This site on a bacterial MmcQ/YjbR family DNA-binding protein poses a problem of mixed chemistry. Its helices expose leucines and methionines among aspartates, glutamates and lysines, so a binder has to cover oily surface without stranding charges away from water.

Target sequence: MNREKLTNYILETYNAGRNYPWAKYPDFTVFRHVNNKKWFALIMDIPRNKLGLQGDELLDAVNFKCDTILIGSLREEPGFFPAYHMSKTSWITEALDGIVSDDKIKMLLDMSYELTAPKICKRKTEQ

Starting nanobody (VHH): QGQLVESGGGLVQPGGSLRLSCADAGSTFSYLMMGWYRQAPGKERELVARIFSSGRTFYADFVKGRFTISRDNAKSTLYLQMNSLKPEDTAMYYCAKFAIGRGRTVDLYWGQGTRVTVSA

Co-folded model of the target and the binder:
């Protein structure tokens, strides 16, 4: 999965808007629900050493919102890292370098989209 | 492992109905979500519907209103009720489960598929 394929997949699959909130980082791309404006994915081009990898070449990566129970497990898998730029307790960073399969990336997107979707039940009634 | 087994496919006329089933015989951990995907000849695999462990559902735009995904937790079985079938729905239909596996690896598990053919 690369940046272009992922971008096309997101826009074709979800009811999503695309924004570029940082002029200094023109390729940082936020994807958000059109109905509640919440972010569910952020695609970045960041130096490899910011993820603890060798070198300083730019690497495309994506942030997903992630269930807290999964973050500990995913961070130990190849291609996943502590969230860059986002809360490390609810987001995870994944490198778009082909290590993680396309199908797994799509499933993580679906989870992020669901976690950020508008709640149908009232917010104060939960257990 | 290959523990997801789809059934219920077949040949049906336009406007007809089918109910697909996916038995999850080899469950190792609780699932996070399950889904139905399809692949028509010469096309990439595409999402049809998902159901999350919360019960929340998601449908691709092309199937909204005609198909219903559901799960029977007691039987560990996922269903896809397909109504008002069209020739464009002709494809191999796959069940998928996203779950934490043994060794705490987060992974995606696929069935082998069931064929749906919609033609006069």
């Amino acid at each position: 999965m690369n940046r272009e394929k992922l971008t096309n997949y997101i826009l074709e699959t979800y009811n999503a808007g695309r924004n570029y909130p940082w002029a200094k980082y023109p390729d940082f791309t936020v994807f958000r629900h059109v109905n509640n404006k919440k972010w569910f994915a952020l695609i970045m081009d960041i130096p490899r050493n910011k993820l603890g990898l060798q070198g300083d070449e730019l690497l495309d990566a994506v942030n997903f919102k992630c269930d807290t129970i999964l973050i500990g497990s995913l961070r130990e898998e190849p291609g996943f890292f502590p969230a860059y730029h986002m809360s490390k307790t609810s987001w995870i960073t994944e490198a778009l370098d082909g290590i993680v399969s396309d199908d797994k990336i799509k499933m993580l997107l679906d989870m992020s989209y669901e976690l950020t979707a508008p709640k149908i039940c009232k917010r104060k009634t939960e257990q | 492992q290959g523990q997801l087994v789809e059934s219920g496919g077949g040949l049906v006329q336009p406007g007809g109905s089918l109910r697909l089933s996916c038995a999850d015989a080899g469950s190792t951990f609780s699932y996070l979500m399950m889904g139905w995907y399809r692949q028509a000849p010469g096309k990439e695999r595409e999402l049809v519907a998902r159901i999350f462990s919360s019960g929340r559902t998601f449908y691709a735009d092309f199937v909204k209103g005609r198909f219903t995904i559901s799960r029977d937790n007691a039987k560990s079985t996922l269903y896809l009720q397909m109504n008002s079938l069209k020739p464009e729905d002709t494809a191999m239909y796959y069940c998928a489960k996203f779950a934490i596996g043994r060794g705490r690896t987060v992974d995606l598990y696929w069935g082998q598929g069931t064929r749906v053919t919609v033609s006069a």

Numbering is sequential along each chain and follows no antibody scheme. All structures and outcomes here are computed, with nothing measured in a lab. Each step makes one or more swaps in the baseline, the best nanobody so far.

Q: What does R56H do in CDR2?

A: It is predicted to be tolerated, and the baseline stands. Arg56 forms a salt bridge with target Glu114 and a hydrogen bond to the backbone of target Pro118. Histidine gives up both but hydrogen-bonds to Glu114, which may compensate.

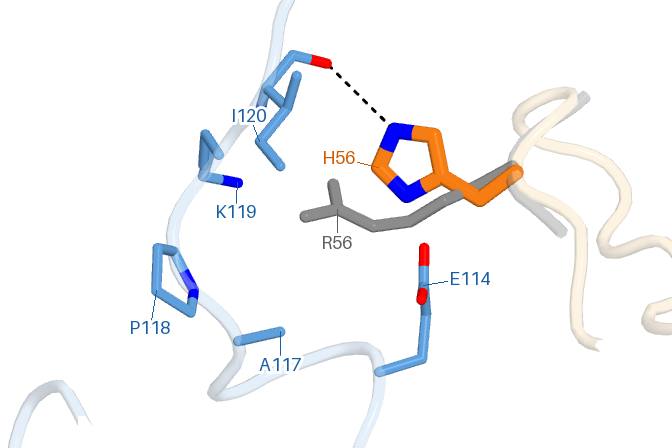
R56H is shown near Glu114 and Pro118, with the old side chain gray, the new one orange and target residues blue. The close-ups each come from a single predicted structure, whose polar contacts are dashed; only those that persist from model to model count as bonds in the text.

Q: How does L32N+R104G fare?

A: It ranks higher and becomes the baseline. In CDR1, Leu32 rests against target Leu70, whereas Asn32 has no steady partner. CDR3 position 104 only grazes target Ser73 and Glu77, before and after. These contacts do not explain the gain, and neither swap can be credited alone.

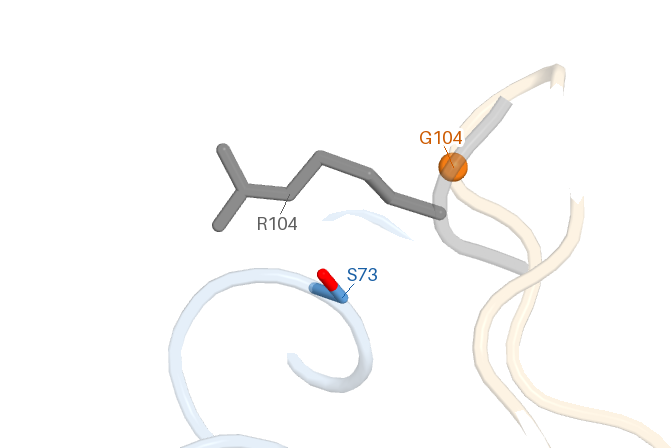
R104G is shown beside target Ser73.

Q: What follows from G104N+V106R in CDR3?

A: The pair is predicted to be very damaging, leaving no reliable pose. Val106 lies against target Leu70 and Leu74 and makes backbone hydrogen bonds to target Glu77 and Lys104. A long, charged arginine probably suits that spot poorly, though losing flexible Gly104 may also matter.

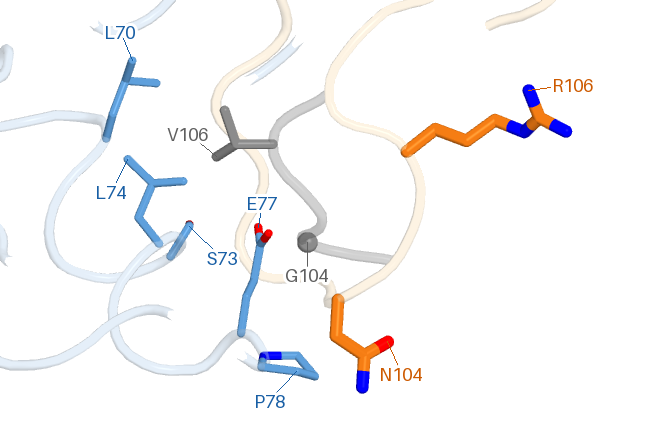
G104N+V106R is laid onto the earlier pose near target Leu70, Leu74 and Glu77.

Q: What happens with F98V in CDR3?

A: The variant is predicted to bind more weakly. Phe98 spans target Leu70, Met107, Leu108 and Met111, while valine reaches only Met107, and the pose shifts. Valine seems too short to cover this hydrophobic patch.

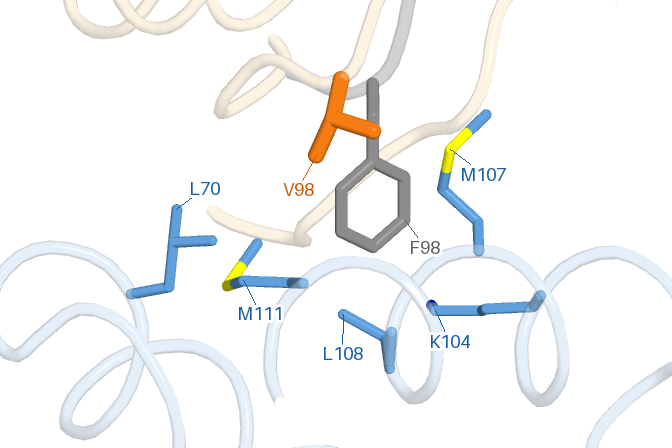
F98V faces target Leu70, Met107, Leu108 and Met111.

Q: Where does R50Y in CDR2 rank?

A: It ranks far lower. Arg50 lies along target Met107 and forms a salt bridge with target Asp110. Neutral tyrosine cannot replace that charge pairing, which may be why the nanobody is no longer placed with confidence.

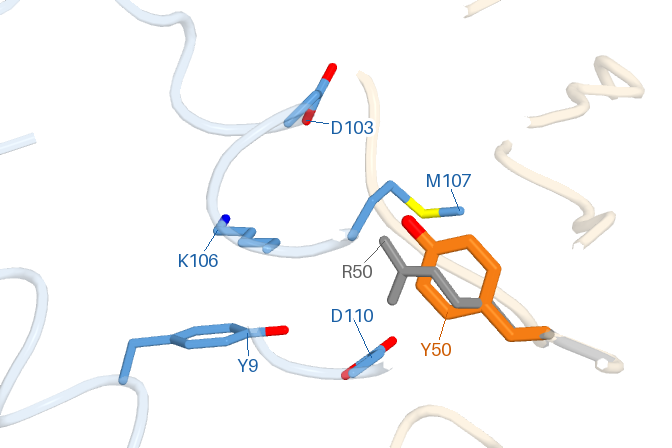
R50Y is overlaid on the earlier pose beside target Met107 and Asp110.

Q: What is the effect of M33A in CDR1?

A: This variant is predicted to bind much more tightly and becomes the baseline. Met33 touches target Met107 and Met111, and alanine keeps only Met107. However, binder Phe52 now reaches both methionines, and framework Arg45 gains a salt bridge to target Asp103. Trimming one side chain apparently lets its neighbours settle closer.

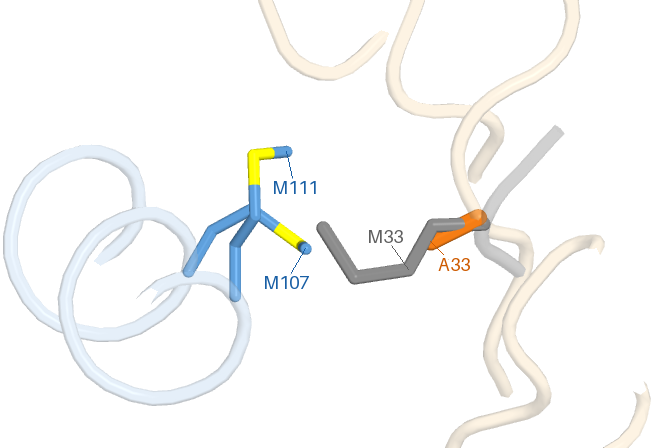
M33A appears with target Met107 and Met111.

Q: How does F98M compare?

A: It ranks far lower. Methionine keeps target Met107 and Leu108 but loses Leu70 and Met111, while binder Ala33 and Phe52 come away from Met107. A flexible chain seems a poor substitute for the broad, rigid ring.

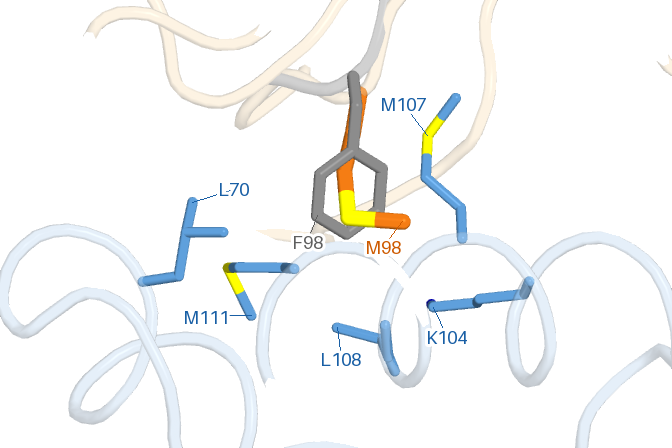
F98M is drawn among target Leu70, Met107, Leu108 and Met111.

Q: What does L108D do in CDR3?

A: The swap is predicted to be severely damaging, with no dependable pose. Binder Leu108 sits against target Asp103 and Met107. Aspartate would remove nonpolar cover from the methionine and bring like charges together, a plausible double cost.

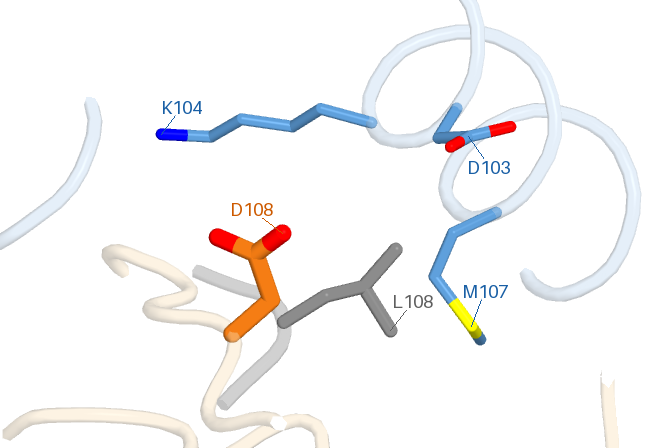
L108D is laid onto the earlier pose by target Asp103, Lys104 and Met107.

Q: What comes of A33L?

A: Much weaker binding is predicted. Leucine still touches target Met107, but binder Phe52 loses both methionines and the Arg45 salt bridge disappears. This reverses the gains seen with alanine, supporting the idea that bulk at position 33 holds the surfaces apart.

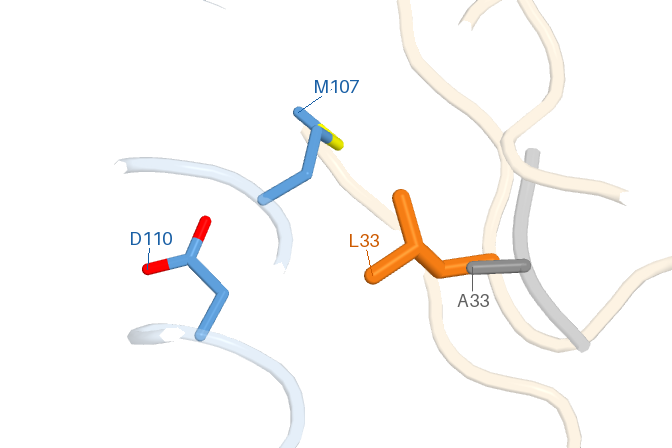
A33L sits near target Met107 and Asp110.

Q: How does L108W fare?

A: It ranks far below the baseline. Tryptophan keeps target Met107 but loses Asp103. The Arg45 salt bridge also goes, as does the contact of binder Phe98 with target Met111. The large ring probably disturbs the fit despite being hydrophobic.

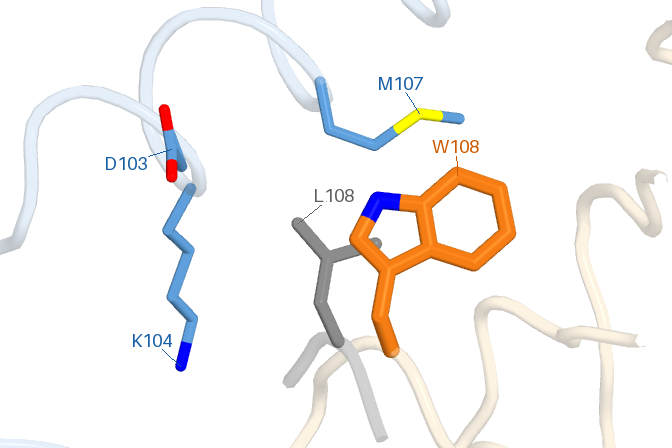
L108W is shown with target Asp103, Lys104 and Met107.

Q: What happens with F52I+R56D in CDR2?

A: The pair is predicted to bind far more weakly. Phe52 contacts target Met107, Asp110, Met111 and Glu114; in a shifted pose, isoleucine meets only Leu115. Asp56 pairs with target Lys119 in place of Glu114. Ring loss and charge reversal could each contribute, and this step cannot separate them.

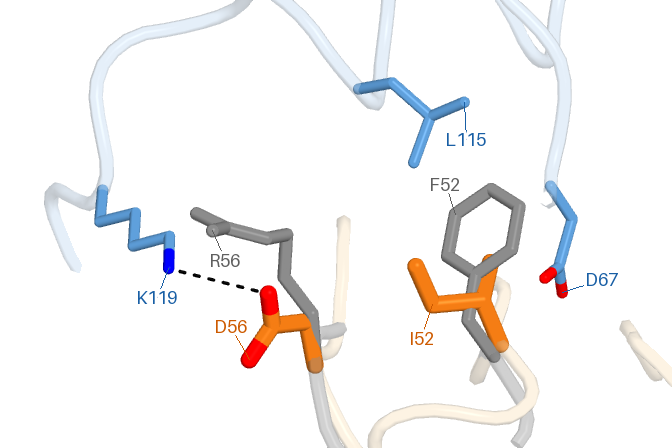
F52I+R56D is shown near target Leu115 and Lys119, with the old binder laid onto the new pose.

Q: Where does N32F+F98M rank?

A: It ranks much lower. Asn32, which touches target Leu70 in this baseline, gives way to a phenylalanine against target Asp67. The pose moves, and Met98 retains only target Met107. Since F98M alone is predicted to be very damaging, the effect of N32F remains unclear.

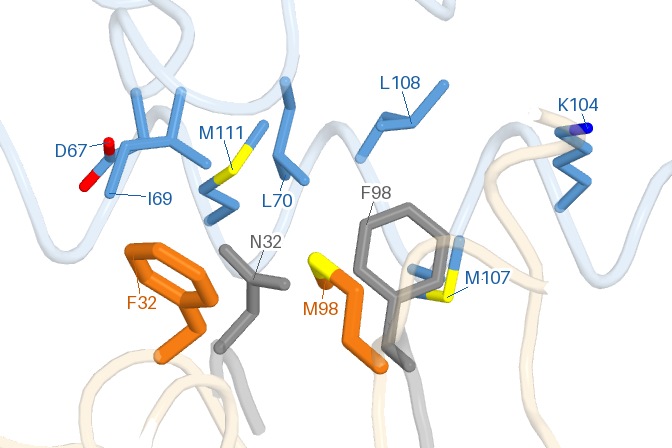
N32F+F98M appears with target Asp67, Leu70 and Met107.

Q: What is the effect of R56V?

A: The ranking is essentially unchanged, and the baseline keeps arginine. Valine loses the contacts with target Glu114, Pro118 and Ile120 and just brushes Lys119. The nanobody shifts so that its Arg50 pairs with Glu114, perhaps offsetting the loss.

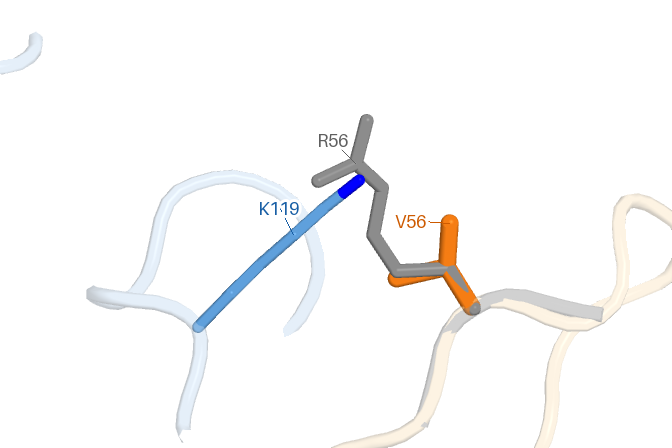
R56V is shown by target Lys119, with the old binder laid onto the new pose.

Q: What does V106F do?

A: It is predicted to be highly damaging, and no trustworthy pose emerges. Compact valine fits against target Leu70 and Leu74. A phenyl ring may crowd them and disrupt the backbone hydrogen bonds to target Glu77 and Lys104.

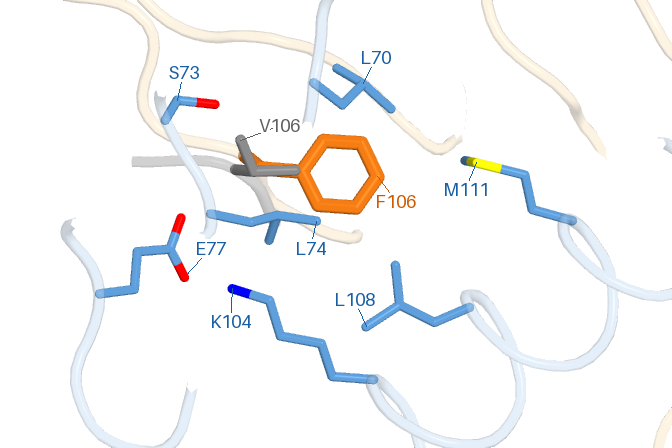
V106F is drawn with target Leu70, Leu74, Glu77 and Lys104.

Q: How does V106E compare with the baseline?

A: It ranks far lower, with its placement uncertain. Glutamate would put a charge against the leucines that valine covers, close to target Glu77. Together with the phenylalanine result, this suggests that both size and nonpolar character matter here.

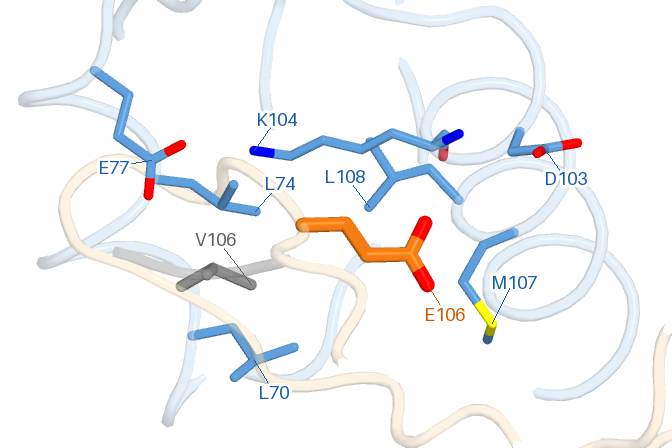
V106E is overlaid on the earlier pose near target Leu70, Leu74 and Glu77.

Q: What follows from F52E?

A: The variant is predicted to bind much more weakly and has no convincing pose. The ring covering target Met107 and Met111 is gone, and target Asp110 and Glu114 would probably repel the new carboxylate.

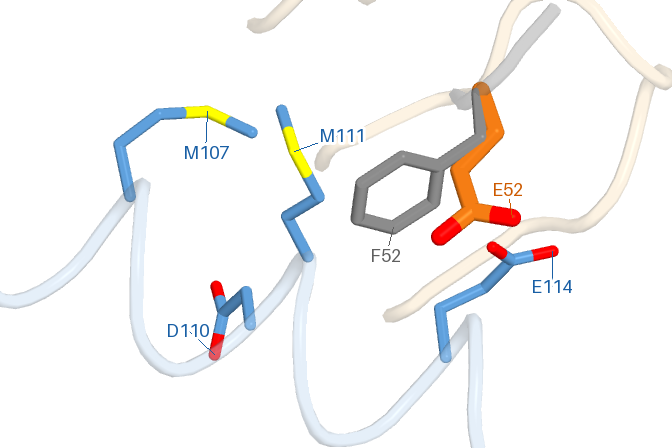
F52E is laid onto the earlier pose among target Met107, Asp110, Met111 and Glu114.

Q: What comes of F52K?

A: It ranks much lower and cannot be placed reliably. Lysine could in principle pair with the target acids that flank Phe52. That both charges fare badly suggests that covering the methionines is this position's main job.

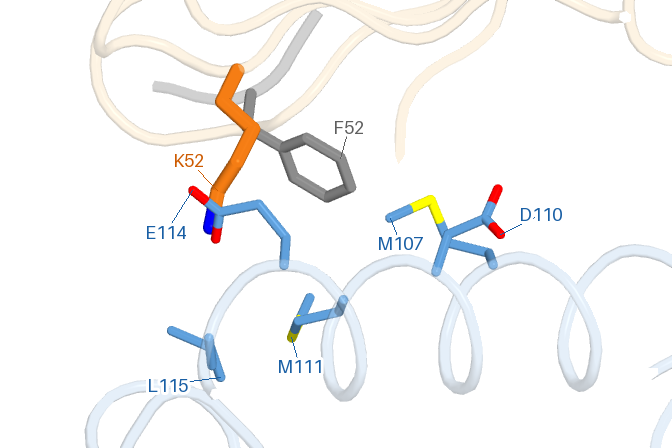
F52K is overlaid on the earlier pose by target Met107, Asp110, Met111 and Glu114.

Q: How does R56M fare?

A: It is predicted to be tolerated, ranking about level, and is not carried forward. Methionine trades arginine's contacts, including the salt bridge, for one with target Leu115. As with valine, the pose shifts and binder Arg50 pairs with target Glu114, which may compensate.

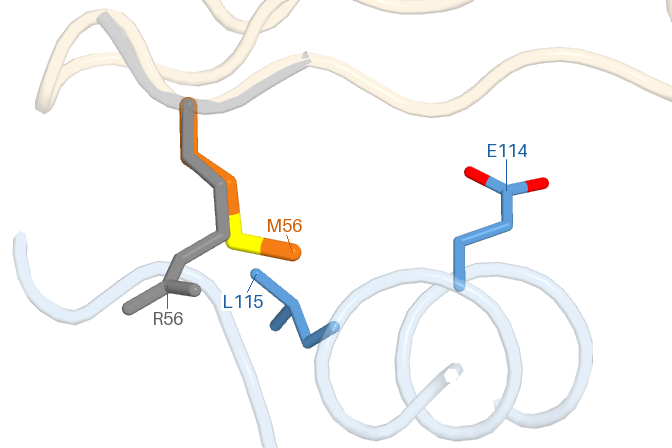
R56M is shown near target Glu114 and Leu115, with the old binder laid onto the new pose.

The best design overall carries L32N+M33A+R104G. It ranks far higher than the start, and its interface is predicted with moderate confidence.

Final sequence: QGQLVESGGGLVQPGGSLRLSCADAGSTFSYNAMGWYRQAPGKERELVARIFSSGRTFYADFVKGRFTISRDNAKSTLYLQMNSLKPEDTAMYYCAKFAIGRGGTVDLYWGQGTRVTVSA

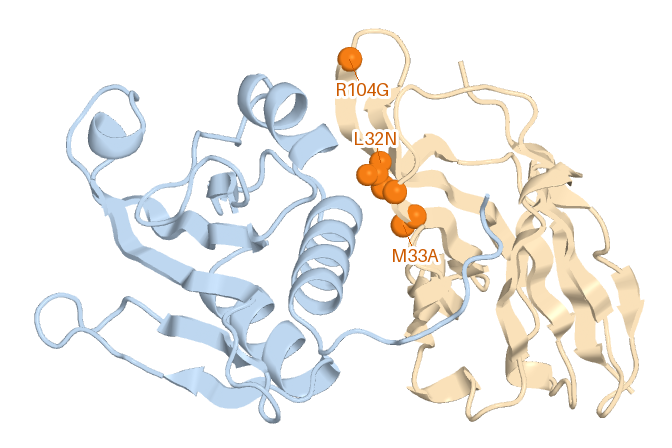
The whole final complex shows the target in pale blue and the binder in pale orange, with side chains that differ from the start as orange spheres.

Against this target, the predictions favor close hydrophobic cover of its Leu70, Leu74, Met107, Leu108 and Met111. On the binder, that means aromatic rings at Phe52 and Phe98, a compact nonpolar Val106 and a medium-sized Leu108. A small Ala33 appears to leave room for Phe52 to reach the methionines.

Around that patch, the predictions favor positive partners for the target's acids, with binder Arg50 at Asp110 and Arg45 at Asp103. Binder position 56 is more forgiving, accepting histidine, valine or methionine, while Asn32 and Gly104 are supported only as a pair. The swaps to avoid are those that add bulk at binder positions 33, 106 or 108, put charge at 52 or 106 or an acid at 108, remove the ring at 98, or replace Arg50 with tyrosine.